Researcher: The target is a lasso peptide biosynthesis PqqD family chaperone from Pseudomonas.

Target sequence: MSEITLSTHLSRVPDLIATEMDGDLVMMSIEKGQYFGIGGIGSRVWTLLETPMSIADLARIILQEYEVDEVTCQADLLTFAQDLLDHGVVRAS

Starting nanobody, numbered sequentially: QVQLQESGGGLVQAGGSLRLSCAASGSDEEFDSMGWYRQAPGKQREFVAISKKWIKSYAGSVKGRFTISRDNAKNTVYLQMNSLEPEDTAVYYCNVNLRGTEYWGQGTQVTVSA

Predicted starting complex, target first:
């Protein structure tokens, strides 16, 4: 399952080491050999993923909490989810 | 008609700092990504840092020393480079992406002397 959709569930990889810097959550990507920070709406999405959740359910919550249009929100979440998968910090099911 | 103007490069002693800027013109839209790559003599161009909507990423070799930031009102991306080392010597290229189209700057030379 390499393609993600709104029905895809995301869960955090266990035992991640993360540090907050300047309001961003910073983690190491073993998969890419890079360090990355999550900010903006992405920080709220990361918090919600303390519990496994579908991308559709994430979108529903973000649309209730932020003034964004549905199509843009869904596209941004799919892009963000793929970035998290590529960095090896979430699992998809 | 997107055009990139890089600035801020130069010669600096090891341990010093530089701030690179890249201003994008020709579009009112927010870019999908804005970032920096570098190429040292005899090496392939390598990733340094990128700023996306909800993510900033850094190469492992620059973590903790370099900070990327954006000013979306000016369509400008910055790279604050601290604790510079001679190994950071390279031509630094601005890279932006808008709707799947990639744009590159002409590069700015950064030289770090021992």
């Amino acid at each position: 399952m390499s393609e993600i959709t709104l029905s895809t569930h995301l869960s955090r990889v266990p035992d991640l080491i993360a540090t907050e810097m300047d309001g961003d959550l910073v983690m190491m990507s073993i998969e890419k050999g890079q360090y990355f920070g999550i900010g903006g709406i992405g920080s709220r999405v990361w918090t919600l993923l303390e519990t496994p959740m579908s991308i559709a359910d994430l979108a529903r919550i973000i649309l209730q909490e932020y003034e964004v249009d549905e199509v843009t929100c869904q596209a941004d979440l799919l892009t963000f989810a793929q970035d998290l998968l590529d960095h090896g910090v979430v699992r998809a099911s | 008609q997107v055009q990139l103007q890089e600035s801020g490069g130069g010669l600096v002693q090891a341990g010093g700092s530089l701030r690179l800027s890249c201003a994008a013109s020709g579009s009112d839209e927010e870019f999908d990504s804005m970032g920096w790559y570098r190429q040292a003599p005899g090496k392939q161009r390598e990733f340094v840092a990128i700023s996306k909507k909800w993510i900033k990423s850094y190469a492992g070799s620059v973590k903790g020393r370099f900070t990327i930031s954006r000013d979306n009102a000016k369509n400008t991306v910055y790279l604050q480079m601290n604790s510079l080392e001679p190994e950071d010597t390279a031509v630094y290229y601005c890279n932006v992406n808008l709707r799947g189209t990639e744009y590159w700057g002409q590069g700015t030379q950064v030289t770090v002397s021992a």

Modeller: All structures and binding effects here are computed, and none of these binders has been made or measured.

Researcher: What does mutating the binder's serine 57 to arginine, in CDR2, do?

Modeller: Predicted affinity falls. Ser57 only grazes the target, whereas arginine hydrogen-bonds to the target's Gln34 and His87 and rests against Phe36 and His87. The added contacts don't explain the loss, though a long, positive side chain may be costly to accommodate here.

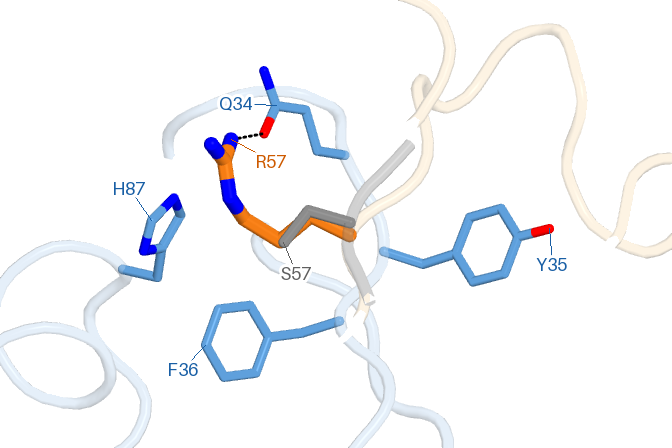
Serine 57 to arginine near target Gln34, Phe36 and His87, with the old side chain gray, the new orange and the target blue. Dashes in these pictures mark polar contacts in a single prediction; only those that persist from model to model count as bonds in the text.

Researcher: What about isoleucine 55 to methionine, lysine 56 to alanine and serine 57 to proline?

Modeller: That mutant is expected to be a weaker binder. Methionine keeps isoleucine's contacts with the target's Phe36, Phe80 and Asp83 and adds Leu84, while alanine preserves the backbone hydrogen bond to target Gly37. Proline meets target Phe36, but the binder's Gly60 loses its backbone bond to target Gly33. Proline's rigidity might distort this stretch.

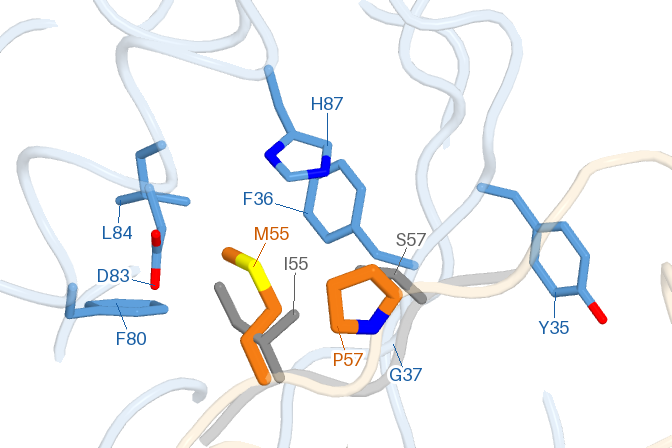
Isoleucine 55 to methionine and serine 57 to proline, with target Phe36, Phe80 and Leu84.

Researcher: And lysine 53 to tryptophan, tryptophan 54 to leucine and tyrosine 58 to glutamate?

Modeller: The mutant is far less likely to bind, by the model, and has no reliable placement on the target. Originally, Lys53 forms a salt bridge with target Asp76, Trp54 nestles against target Ile41, Gly42, Asp76, Leu77 and Phe80, and Tyr58 pairs backbones with target Tyr35. Removing both the charge and the broad ring at 54 plausibly undermines the anchoring.

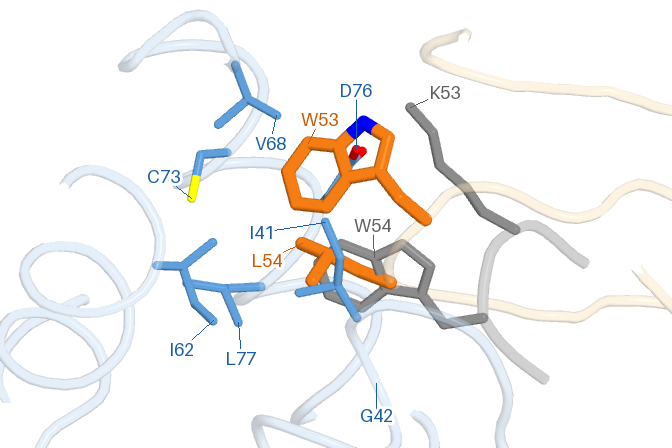
Lysine 53 to tryptophan and tryptophan 54 to leucine, with target Ile41, Asp76 and Leu77.

Researcher: How do tryptophan 54 to phenylalanine, lysine 56 to arginine and serine 57 to aspartate fare?

Modeller: The modelled interaction gets weaker. Arginine gains a salt bridge to target Asp24 and aspartate a hydrogen bond to target His87, but the smaller ring at 54 no longer reaches target Leu77. The binder's framework residues Phe47 and Gly60 also lose hold of target Gln34 and Gly33. These losses may outweigh the polar gains.

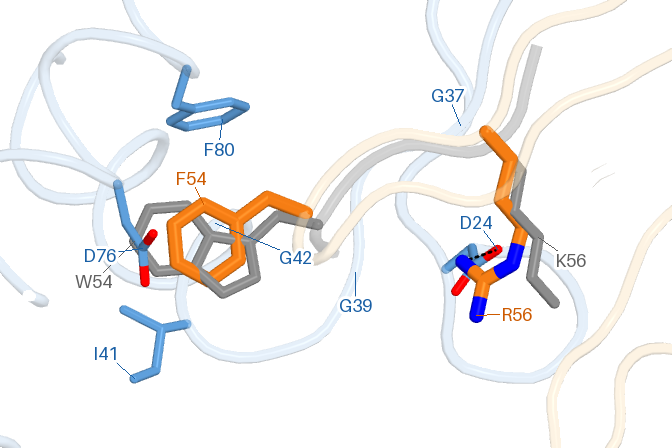
Tryptophan 54 to phenylalanine and lysine 56 to arginine, with target Asp24, Ile41 and Phe80.

Researcher: Suppose we change isoleucine 55 to threonine and tyrosine 58 to isoleucine?

Modeller: Predicted affinity rises, and this replaces the start as the running best. Threonine still lies against the target's Phe36 and Phe80, and its hydroxyl now hydrogen-bonds to Asp83, which seems to suit a site that is part aromatic and part charged. Position 58 keeps its backbone bond to target Tyr35. Either mutation could contribute.

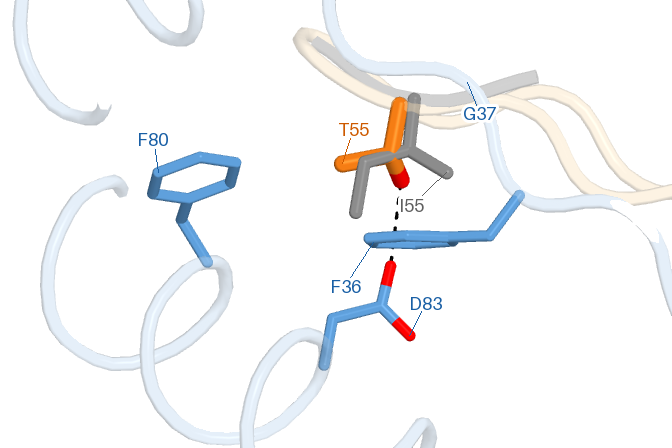
Isoleucine 55 to threonine, with target Phe36, Phe80 and Asp83.

Researcher: On that background, what about lysine 52 to arginine and tryptophan 54 to leucine?

Modeller: The pair is predicted to weaken binding. Leucine keeps the backbone bond to target Gly39, but of tryptophan's packing partners only Phe80 remains. Arginine merely brushes target Asp83, where lysine made a salt bridge. The smaller side chain at 54 may leave the loop poorly seated.

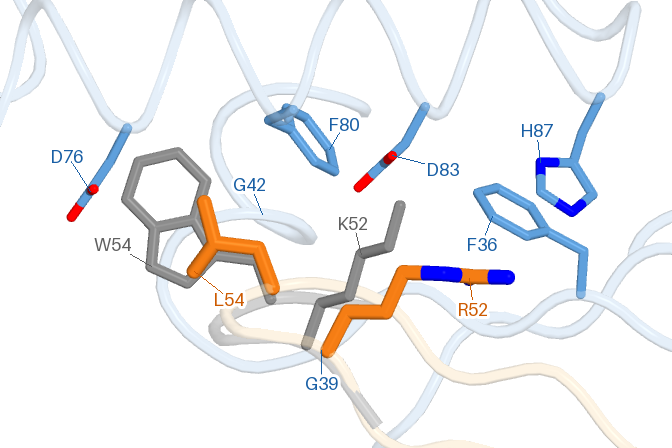
Lysine 52 to arginine and tryptophan 54 to leucine, with target Phe80 and Asp83.

Researcher: And tryptophan 54 to tyrosine with isoleucine 58 to phenylalanine?

Modeller: A weaker binder is expected. Tyrosine covers most of tryptophan's site but misses target Leu77, as phenylalanine did, suggesting that a single ring is too small. Position 58 bonds to target Tyr35 as before.

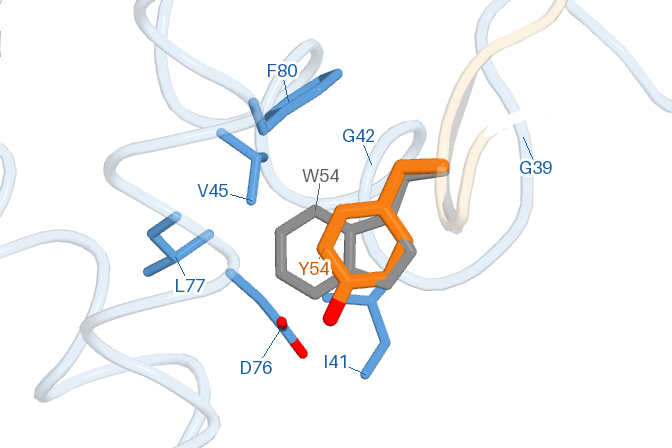
Tryptophan 54 to tyrosine, with target Ile41, Leu77 and Phe80.

Researcher: What comes of lysine 52 to arginine, lysine 56 to serine and alanine 59 to leucine?

Modeller: The modelled interaction gets stronger, so all three join the running best. With Trp54 present, arginine keeps the salt bridge to target Asp83. Serine retains the backbone bond to target Gly37, and leucine, like alanine, only skims target Gly33 and Gln34. Such similar contacts leave the gain unexplained.

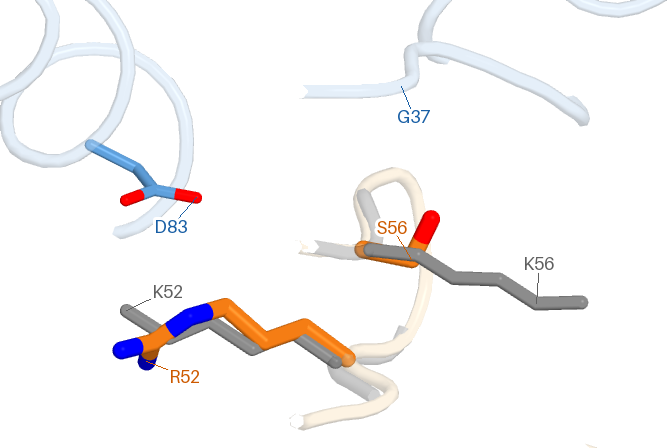
Lysine 52 to arginine and lysine 56 to serine, with target Gly37 and Asp83.

Researcher: What does serine 57 to aspartate do alone?

Modeller: It is predicted to strengthen binding and enters the running best. Serine by now hydrogen-bonds to target His87. Aspartate keeps that bond and adds packing against target Phe36 and His87, while the binder's Thr55 settles against target Asp83. A short carboxylate probably suits the histidine, which can donate a hydrogen bond and sometimes carries positive charge.

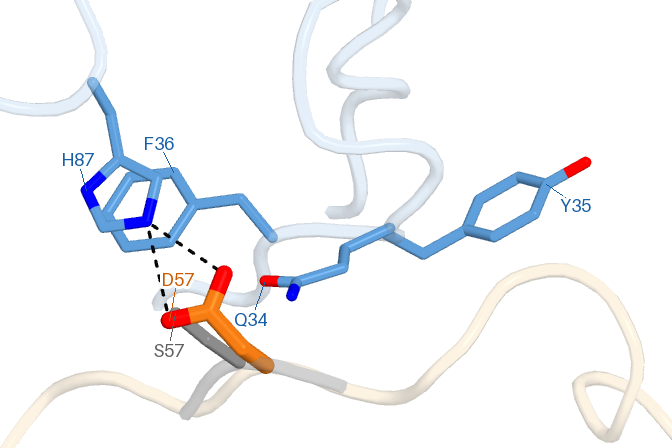
Serine 57 to aspartate, with target Phe36 and His87.

Researcher: Next, threonine 55 to glutamine, aspartate 57 to lysine and leucine 59 to tyrosine?

Modeller: By the model, this mutant is much less likely to bind. Its position on the target is uncertain, so new contacts can't be trusted. Lengthening Thr55 and reversing the charge of Asp57 may disrupt their hydrogen bonds to target Asp83 and His87.

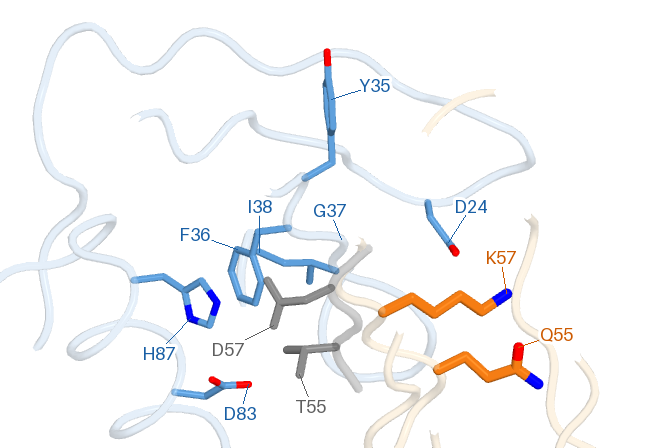
Threonine 55 to glutamine and aspartate 57 to lysine, laid onto the earlier design's pose near target Phe36, Asp83 and His87.

Researcher: How about tryptophan 54 to tyrosine, serine 56 to arginine and aspartate 57 to serine?

Modeller: Predicted affinity falls. Tyrosine again misses target Leu77, serine hardly engages target Phe36 or His87, and the binder's Thr55 packs less against target Asp83. Arginine's new salt bridge to target Asp24 apparently cannot compensate.

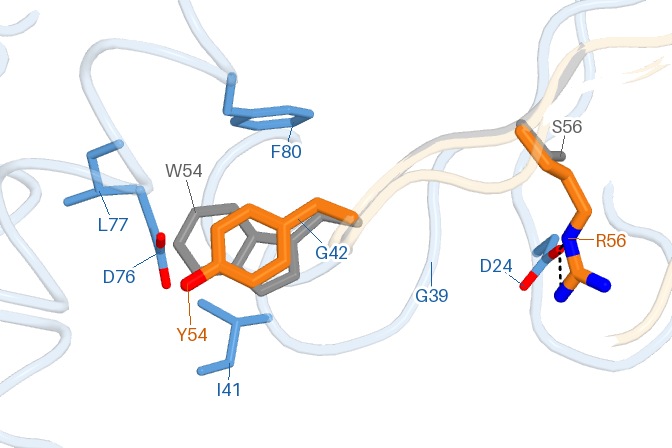
Tryptophan 54 to tyrosine and serine 56 to arginine, with target Asp24, Leu77 and Phe80.

Researcher: And serine 56 to asparagine with leucine 59 to isoleucine?

Modeller: The modelled interaction is about unchanged, and the running best stands. Asparagine adds a hydrogen bond to target Asp24 and packing on Gly37, while the binder's Thr55 loses packing on target Asp83, so the effects may cancel. Position 59 stays at the margin.

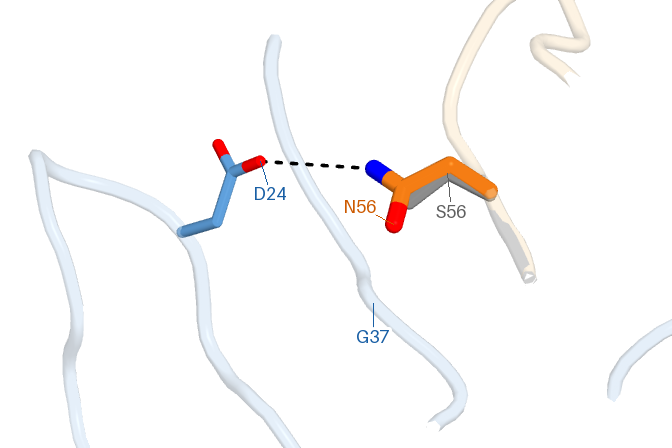
Serine 56 to asparagine, with target Asp24 and Gly37.

Researcher: What follows from threonine 55 to valine and aspartate 57 to glutamine?

Modeller: This is expected to be a much weaker binder. Valine has threonine's shape but no hydroxyl, so it keeps the target's Phe36 and Phe80 but loses Asp83. Glutamine retains aspartate's contacts and adds a hydrogen bond to target Gln34. The missing hydroxyl and negative charge could both matter.

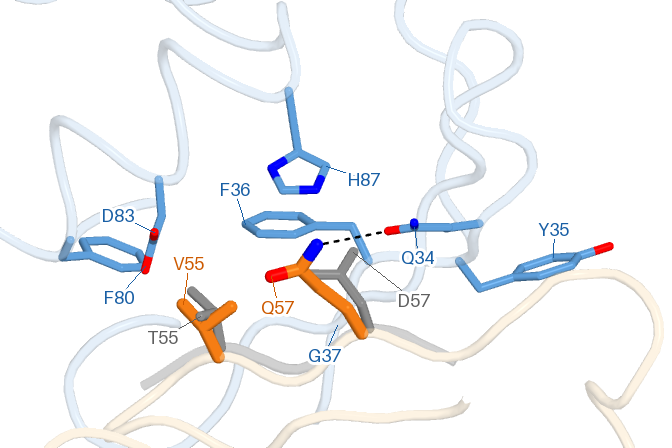
Threonine 55 to valine and aspartate 57 to glutamine, with target Gln34, Asp83 and His87.

Researcher: Consider aspartate 57 to asparagine, isoleucine 58 to phenylalanine and leucine 59 to phenylalanine.

Modeller: Predicted affinity falls sharply. Asparagine hydrogen-bonds to target Gln34 and His87 but gives up aspartate's packing, and the binder's Thr55 no longer packs against target Asp83. Neither ring adds contacts. The lost charge may matter, though the added bulk could too.

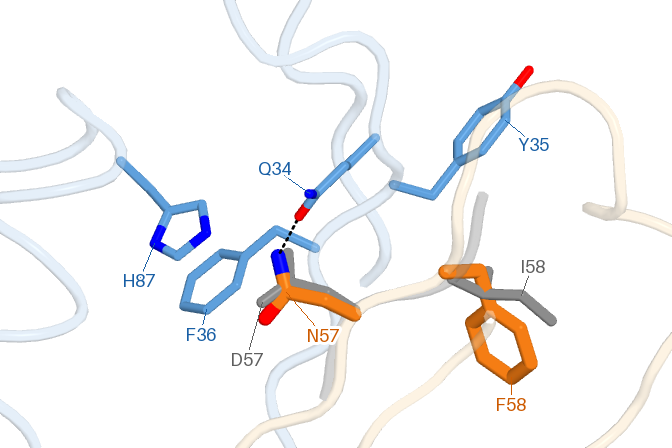
Aspartate 57 to asparagine and isoleucine 58 to phenylalanine, with target Gln34, Tyr35 and His87.

Researcher: What about lysine 53 to glycine, isoleucine 58 to valine and leucine 59 to tryptophan?

Modeller: The modelled interaction gets far weaker. Glycine removes the salt bridge to target Asp76 and may loosen the loop, as the binder's Arg52 and Asp57 lose packing on target Asp83 and Phe36, respectively. Valine keeps the backbone bond to target Tyr35. Tryptophan now leans on target Gly33 and Gln34, evidently without offsetting the losses.

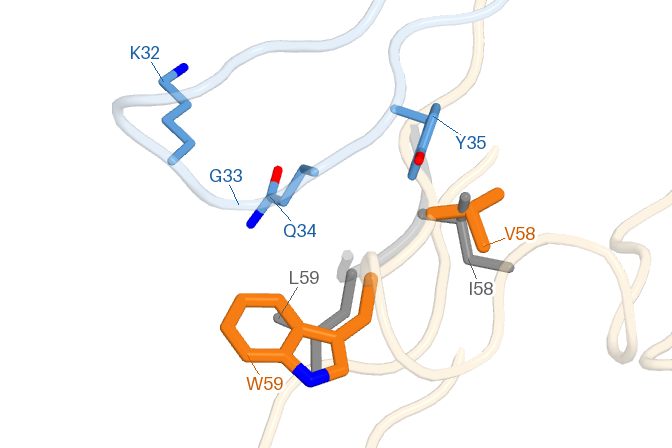
Isoleucine 58 to valine and leucine 59 to tryptophan, with target Gly33, Gln34 and Tyr35.

Researcher: And arginine 52 to lysine with threonine 55 to valine?

Modeller: Together they are predicted to weaken binding. Lysine keeps the salt bridge to target Asp83 with less packing, and the binder's Asp57 slips off target Phe36. Valine preserves threonine's packing but cannot hydrogen-bond to that Asp83, again suggesting a role for the hydroxyl.

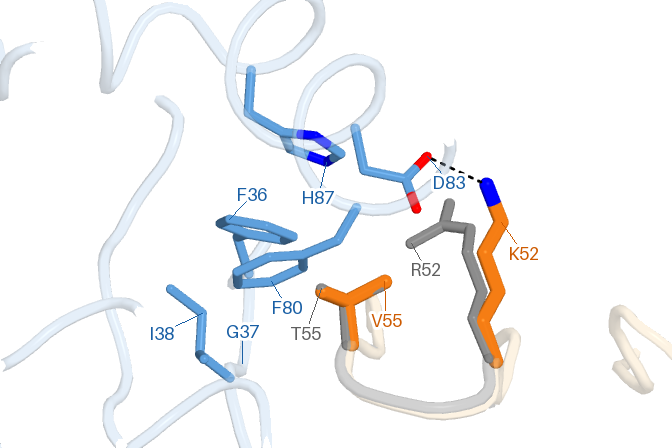
Arginine 52 to lysine and threonine 55 to valine, with target Phe36, Phe80 and Asp83.

Researcher: How do lysine 53 to arginine and aspartate 57 to leucine fare?

Modeller: A far weaker binder is expected. Arginine maintains the salt bridge to target Asp76. Leucine still touches target Phe36 and His87 but cannot form aspartate's hydrogen bond, and the binder's Arg52 and Thr55 both lose packing on target Asp83. Packing alone seems insufficient at 57.

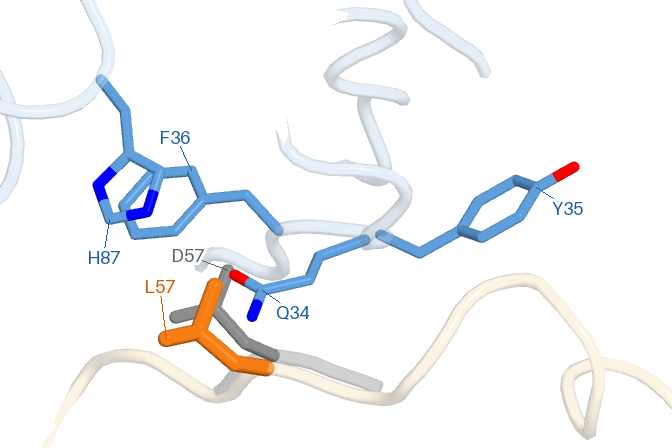
Aspartate 57 to leucine, with target Phe36 and His87.

Researcher: Which design is best overall?

Modeller: The one carrying Arg52, Thr55, Ser56, Asp57, Ile58 and Leu59. It is expected to be a much stronger binder than the start, and its interface is confidently modelled.

Final sequence: QVQLQESGGGLVQAGGSLRLSCAASGSDEEFDSMGWYRQAPGKQREFVAISRKWTSDILGSVKGRFTISRDNAKNTVYLQMNSLEPEDTAVYYCNVNLRGTEYWGQGTQVTVSA

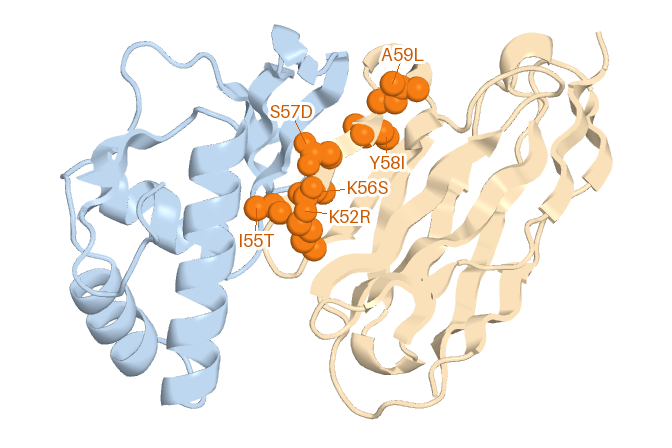
The final complex, with the target pale blue, the binder pale orange and the side chains that differ from the start as orange spheres.

Researcher: What does this target want from a binder?

Modeller: The predictions favor a CDR2 that runs along the target's strand and presses against its helices. Binder positions 54, 56, 58 and 60 make backbone hydrogen bonds to target Gly39, Gly37, Tyr35 and Gly33, with the framework's Phe47 and Lys63 resting on target Gln34 and Tyr35.

Among binder side chains, they favor tryptophan at 54 to span target Ile41 to Leu77 and Phe80, positive charges at 52 and 53 for target Asp83 and Asp76, threonine at 55 for Asp83 and the nearby aromatic rings, and aspartate at 57 for target His87. Only that aspartate's predicted benefit appears in isolation.

They disfavor smaller residues at 54, losing the hydroxyl at 55, and neutral or positive residues at 57. Mutants that introduce aromatics at 58 or 59, or reach for target Asp24 from 56, show no predicted gain, though other mutations always accompany those changes.